# A nanobody against a GNAT family acetyltransferase from Erysipelothrix

Target acetyltransferase: MITIQTTTIEQVLPIRHKAMYPDGPITLAQTEDDLHATHYGLFIDQQCLSVITAVDHDDTIQLRKFATLPSLQNQGYGSMLLSHVLSLYNGRIILNARTSKISYYKRFGFRQTNQTFTRNDIDYCIMEVLR

Starting nanobody, numbered sequentially along the chain: QVQLVESGGGLVQAGGSLRLSCAASGSTSSIYLGGWYRQAPGKQRELVATIINNGATDYADSVKGRFTISRDNAKNTVYLQMNSLKPEDTAVYYCRHIYMRGTIGYEYWGQGTQVTVSS

Structure prediction before any mutation:
């Protein structure tokens, strides 16, 4: 059974770690916002496979740490989770997209802003959608 | 009770094209995720393509540029257009539909259709 639900940081961290920081300590997967953020997961048979975190910045929701287990990527699970979470919020929603993922996020209605930055030699663009 | 029926498989020469269809029977809402998977003899089932309710698609690297997934919500049908077929595409192709009711997803699989690509 597939379910999408809010979940805990304890469920989220292993998924972030495996997908985003596999060669480093799990503490790299943590953020300062995690205590007060809302965490979402997609589960199959009670196993968490894909996660995303929503941080409330008053009139803007920031989506962070969108990750799917490497062995289950490209099967639509991440897209299902993202589509569902977007349906839960109104107003301005933003995320930091790697340049290679801009076209992916555009399919969900995001557009590029003029805000860019580089971190650890990876280029990012802030993307936004108004709902 | 939802049942998925694949059609459109068969034998085709390398370089040829096939169009697979996967129609749902029974009373259902709109397709939330449609997908195609394939399994060659002695191999594990692998993803080919997915399409979700907002139209976003994803493809396995081995089929990008050659295969196109699409859907017709009025017919509860998902399609796979397969162009420039290679012998390596020979497999049983299975379709999957996921329907969401609130936060719960209901998954259905078809019985599979054989695609054979001759050299």
């Amino acid at each position: 059974m597939i379910t999408i639900q809010t979940t805990t940081i304890e469920q989220v961290l292993p998924i972030r770690h495996k997908a985003m920081y596999p060669d480093g300590p799990i503490t790299l997967a943590q953020t300062e916002d995690d205590l007060h953020a809302t965490h979402y997961g997609l589960f199959i048979d009670q196993q968490c496979l894909s996660v995303i975190t929503a941080v409330d910045h008053d009139d803007t929701i920031q989506l962070r740490k969108f990750a799917t287990l490497p062995s289950l990527q490209n099967q639509g699970y991440g897209s299902m989770l993202l589509s569902h979470v977007l349906s839960l919020y109104n107003g301005r929603i933003i995320l930091n997209a790697r340049t290679s993922k801009i076209s992916y996020y555009k399919r969900f209605g995001f557009r590029q802003t003029n805000q860019t930055f580089t971190r650890n030699d990876i280029d990012y663009c802030i993307m936004e959608v108004l709902r | 009770q939802v049942q998925l029926v694949e059609s459109g498989g068969g034998l085709v020469q390398a370089g040829g094209s096939l169009r697979l269809s996967c129609a749902a029977s029974g009373s259902t809402s709109s397709i939330y995720l449609g997908g195609w998977y394939r399994q060659a003899p002695g191999k594990q089932r692998e993803l080919v393509a997915t399409i979700i309710n907002n139209g976003a698609t994803d493809y396995a690297d081995s089929v990008k540029g050659r295969f196109t997934i699409s859907r017709d919500n009025a017919k509860n049908t998902v399609y796979l257009q397969m162009n420039s077929l290679k012998p390596e595409d020979t497999a049983v192709y299975y379709c999957r539909h996921i329907y969401m009711r609130g936060t719960i997803g209901y998954e259905y699989w078809g019985q599979g259709t054989q695609v054979t690509v001759s050299s």

All structures and outcomes described here were computed predictions, and none was checked by experiment.

## Binder positions facing target residues 75 to 77

Relative to the starting design, R96S made the nanobody a far poorer predicted binder. In CDR3, R96 had formed hydrogen bonds to target Y77 and to the backbone of target Q75. Serine was probably too short to span that distance, and the variant could not be placed on the target with confidence.

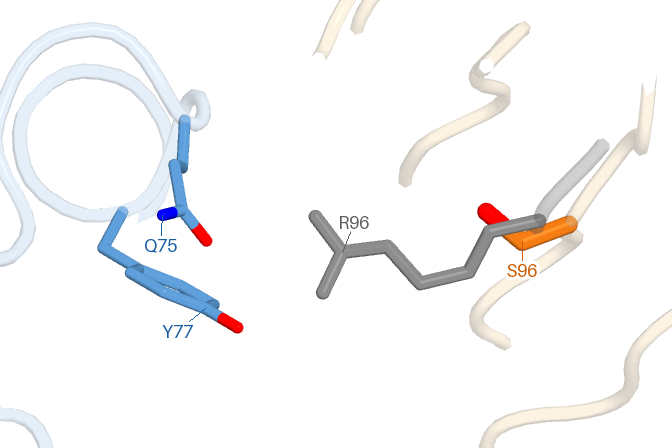
R96S beside target Q75 and Y77, with the old side chain in gray, the new one in orange and target residues in blue. The close-ups each come from a single predicted structure, whose polar contacts are dashed; some don't hold up in repeat predictions, and the text doesn't count them.

Predicted affinity for the T50R variant went down. T50, in CDR2, had only grazed target Q75 and G76. A long, charged arginine may have been hard to accommodate there, although no reliable complex emerged to show it.

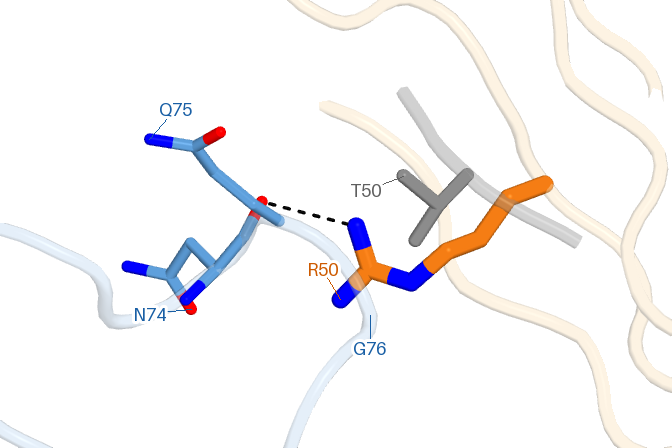
T50R with target N74, Q75 and G76.

When R96Q was introduced, the computed verdict for binding was severe impairment. Glutamine can donate hydrogen bonds, but it is shorter than arginine and uncharged, and the binding mode became uncertain. Together with the serine result, this suggested that the bonds to target Q75 and Y77 depended on arginine's reach or its guanidinium group.

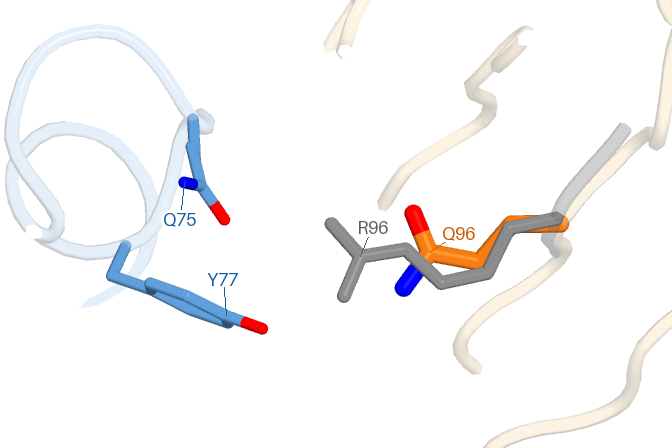
R96Q with target Q75 and Y77.

## CDR3 along the target's N-terminal strand

In terms of modelled binding, M100T made the nanobody inferior to the starting design, still the best design so far. Binder M100 had rested against target I4. The shorter, more polar threonine may have made that nonpolar contact less well, but the structure was too uncertain to tell.

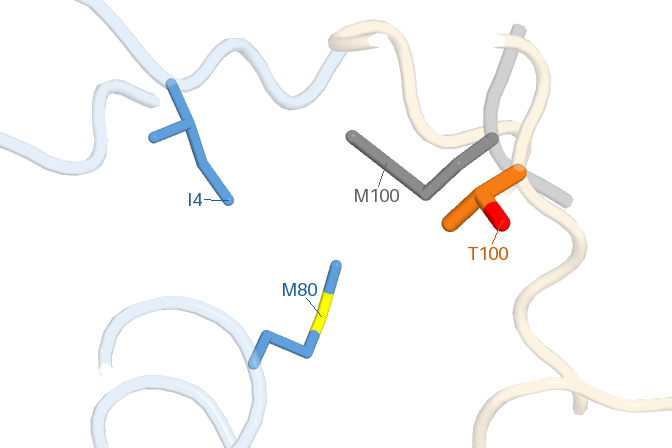
M100T near target I4 and M80.

G105T brought a large predicted impairment. Binder G105 had paired with target I2 through a hydrogen bond between their backbones, and with threonine no dependable arrangement of the two proteins was found. Such a close approach of main chains may have left little room for a side chain.

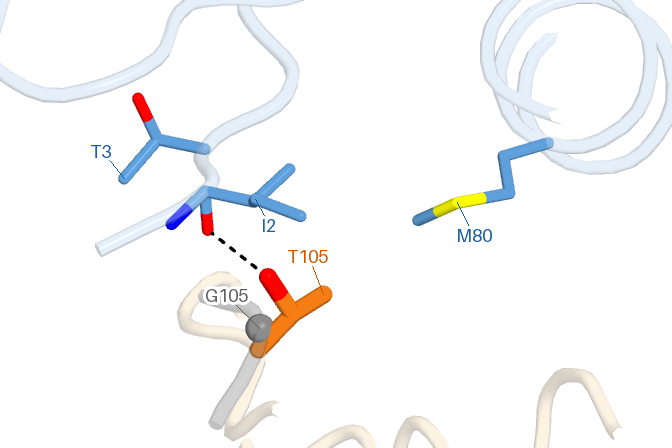
G105T with target I2, T3 and M80.

The G105I substitution also sharply decreased predicted affinity, and again left the complex poorly defined. Since polar and nonpolar replacements fared alike, the pairing with target I2 probably relied on glycine's small size or backbone freedom. Both replacements were branched at the beta carbon, however, so they said little about gentler ones such as alanine.

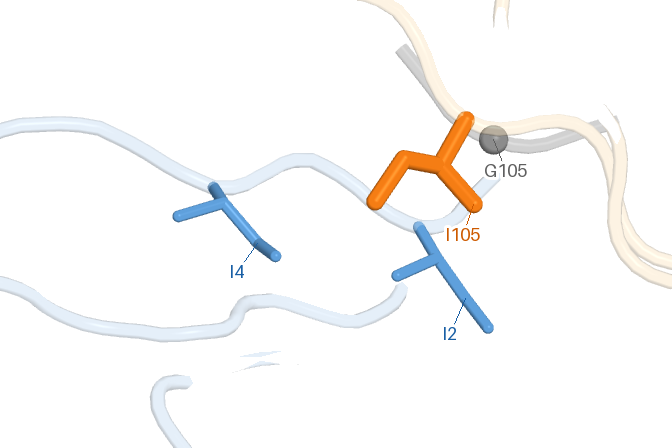
G105I with target I2 and I4.

Compared with the best design so far, M100L gave a poorer predicted binder. Leucine kept the hydrophobic character of the methionine that had touched target I4, yet the variant had no trustworthy placement. Hydrophobicity alone was apparently not enough in this design, and the contacts offered no further explanation.

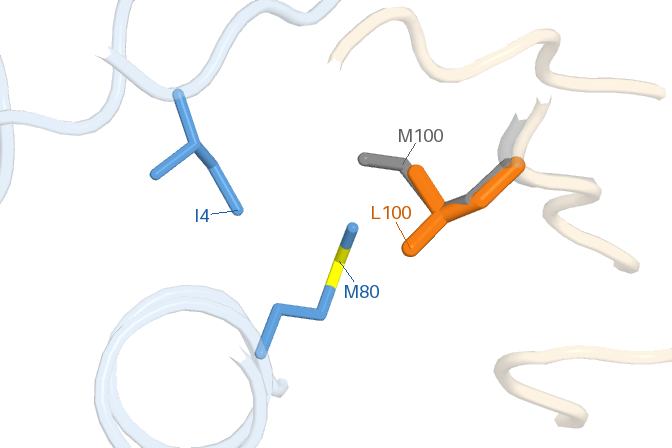
M100L near target I4 and M80.

## CDR2 at the target's helices

Predicted affinity fell steeply for the I52K variant. Binder I52 had lain against target S79 and F108, whereas the lysine variant settled into no convincing position. Lysine presumably put a charge, costly to strip of water, where a compact hydrophobic group had suited the aromatic ring.

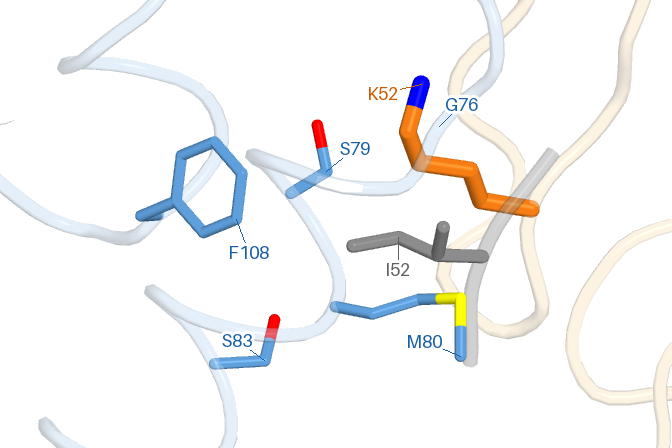
I52K among target G76, S79, M80, S83 and F108.

## CDR3 and CDR1 around target I4 and M80

With T103N, the verdict for predicted binding was improvement. Binder N103 retained the main-chain hydrogen bond that threonine had made with target I4 and added a bond from its side chain to the I4 backbone. The amide thus seemed to reinforce the pairing at the strand's edge. Elsewhere, binder N54 gained a hydrogen bond to the backbone of target R107. T103N was carried forward.

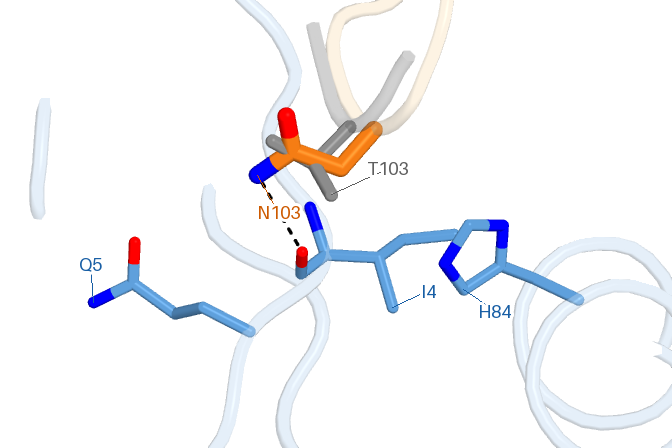
T103N with target I4, Q5 and H84.

In computed binding, Y32F made the nanobody superior to the best design so far. Y32, in CDR1, had leaned on target M80 and formed hydrogen bonds to its backbone and to target S83. Phenylalanine gave up those bonds and packed against both residues, while binder R96 gained packing against target Y77. The hydroxyl's bonds may not have repaid the cost of removing it from water. Y32F was kept alongside T103N.

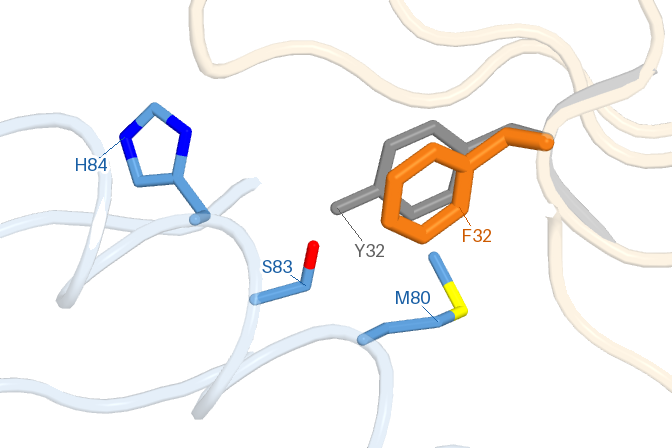
Y32F against target M80, S83 and H84.

L33M registered as a predicted impairment. Methionine touched target G76 and M80 just as leucine had, so the local contacts did not explain the result. The losses lay elsewhere: binder Y37 and G55 lost their hydrogen bonds to target Q75 and R107, respectively, and binder L47 came away from target N74. The longer side chain may have shifted how the nanobody sat.

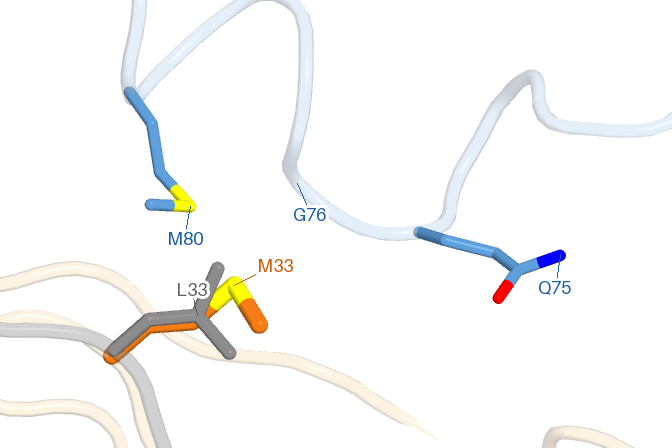
L33M with target Q75, G76 and M80.

## The CDR2 turn beside target R107

The G55A substitution decreased the nanobody's expected affinity. The backbone of binder G55 had formed a hydrogen bond to target R107, which alanine only brushed. The backbone of binder T57 picked up a bond to that arginine, but binder Y37, L47 and T50 all lost contacts with target Q75. Even a methyl group may have altered the turn enough to disturb distant contacts.

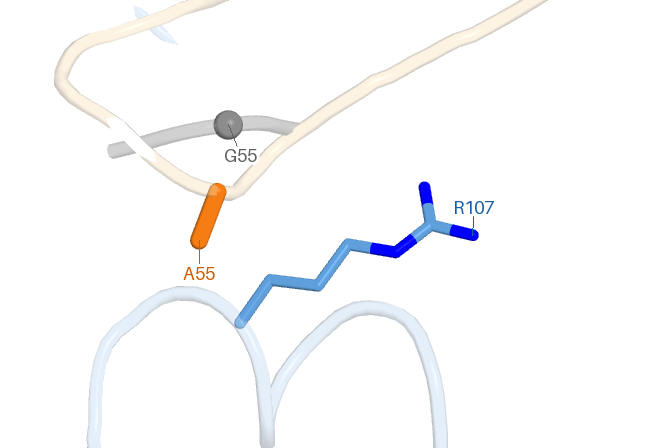
G55A beside target R107.

Relative to the best design so far, A56W made the nanobody a far better predicted binder. Alanine had touched target R107 and F108, whereas tryptophan spread across target S103, Y104 and R107. Its broad indole ring probably covered helical surface beyond the reach of a methyl group, and such rings pack well against tyrosine and arginine.

The backbone hydrogen bond to target R107 passed from binder G55 to N54. Packing of binder L47 against target Q75 and of binder R96 against target Y77 was lost, a cost the new contacts seemingly outweighed. A56W joined Y32F and T103N.

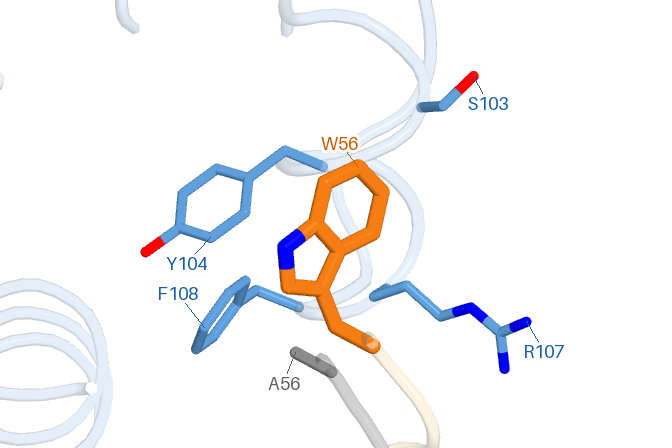
A56W with target S103, Y104, R107 and F108.

Predicted affinity for the G55Q variant dropped a long way. Binder G55 now made only glancing contact with target R107, and glutamine found no lasting partner. Its neighbors suffered too: binder I52 parted from target S79 and F108, and the backbone of binder N54 lost its bond to target R107. Glycine's value therefore seemed to lie in shaping the loop.

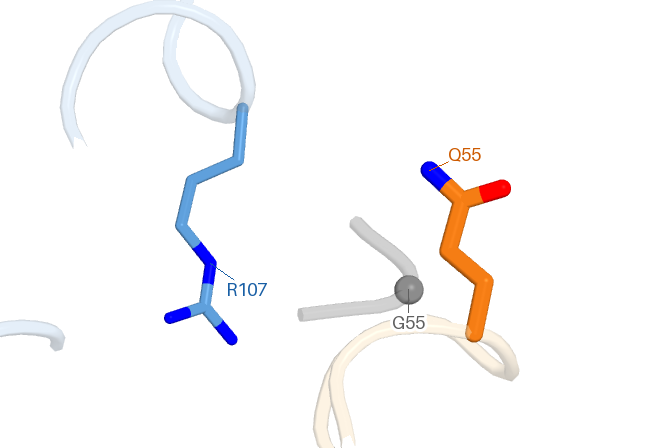
G55Q beside target R107.

When G55Y was introduced, the modelled verdict was again severe impairment. Tyrosine made no stable contact with the target, binder I52 once more left target S79 and F108, and binder Y37 lost its hydrogen bond to target Q75. Small, polar and aromatic replacements had all fared worse than glycine, consistent with a turn that needed its unusual backbone freedom.

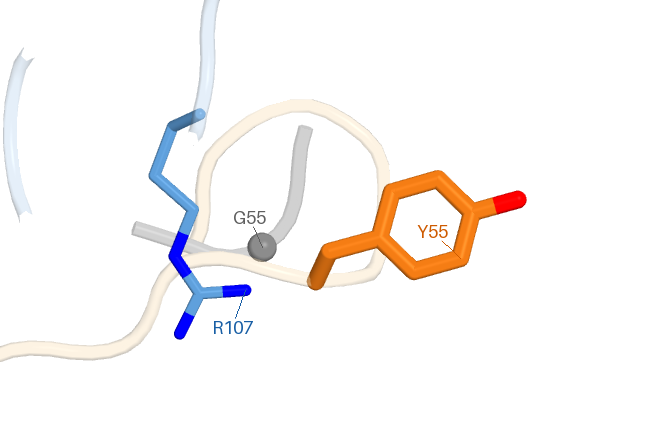
G55Y beside target R107.

## Loop contacts with target M80 and R107

In terms of predicted binding, M100V left the nanobody on par with the best design so far. By this stage binder M100 lay against target M80, and valine preserved that contact, although binder I98 lost its own with the same residue. Threonine and leucine had been tried when position 100 packed against target I4, so the tolerance of valine could have reflected either its shape or the changed setting. Methionine was retained.

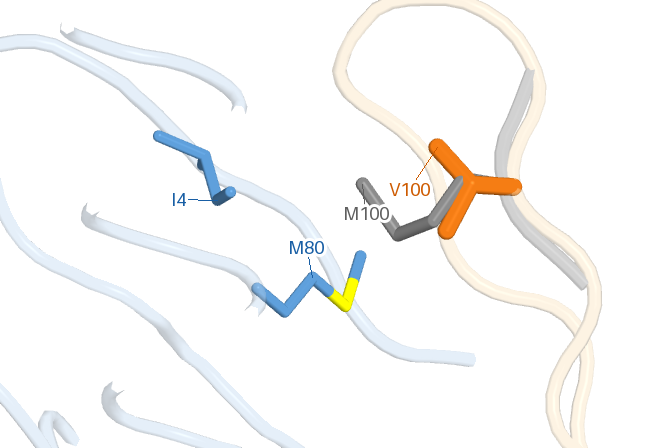
M100V near target I4 and M80.

The N54S substitution lowered computed affinity. Serine still packed against target R107 and bonded to it through the binder's main chain, but the hydrogen bond from the asparagine side chain to the R107 backbone was gone. Serine was probably too short to replace it.

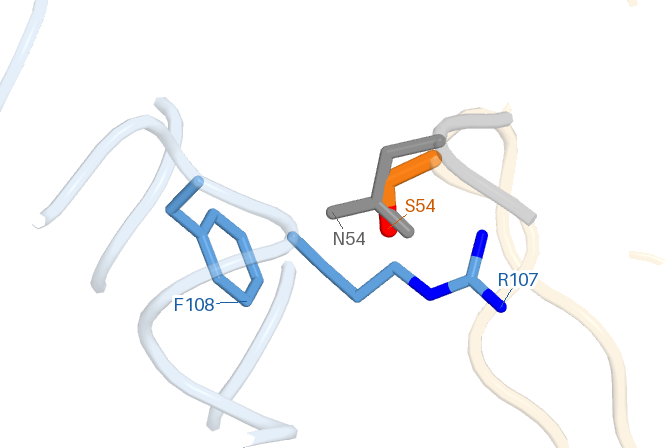
N54S with target R107 and F108.

## The interface as a whole

The best design overall was Y32F/A56W/T103N, which had a confidently modelled interface and was predicted to bind far better than the starting nanobody.

Its sequence: QVQLVESGGGLVQAGGSLRLSCAASGSTSSIFLGGWYRQAPGKQRELVATIINNGWTDYADSVKGRFTISRDNAKNTVYLQMNSLKPEDTAVYYCRHIYMRGNIGYEYWGQGTQVTVSS

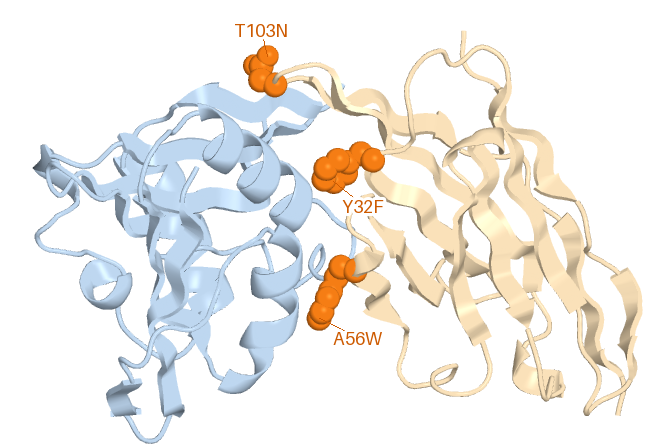
The whole final complex, with the target in pale blue, the binder in pale orange and the side chains of Y32F/A56W/T103N as orange spheres.

Over the target's helices, the predictions favored nonpolar binder side chains: phenylalanine at 32 against target M80 and S83, leucine at 33 against target G76, and isoleucine at 52 against target S79 and F108. The largest gain came from tryptophan at 56, lying across target S103, Y104 and R107.

They also favored polar groups long enough to reach their partners, with binder R96 bonding to target Y77, and binder N54 and N103 to the backbones of target R107 and I4, respectively. Binder position 100 accepted methionine or valine in the final setting, though threonine and leucine had done worse in the starting one.

Glycine was preferred at binder position 105, where the main chain paired with target I2, and at 55 in the CDR2 turn. The predictions argued against adding side chains at either site, shortening binder R96 or N54, lengthening L33 to methionine, or placing a long, positively charged residue at binder position 50 or 52.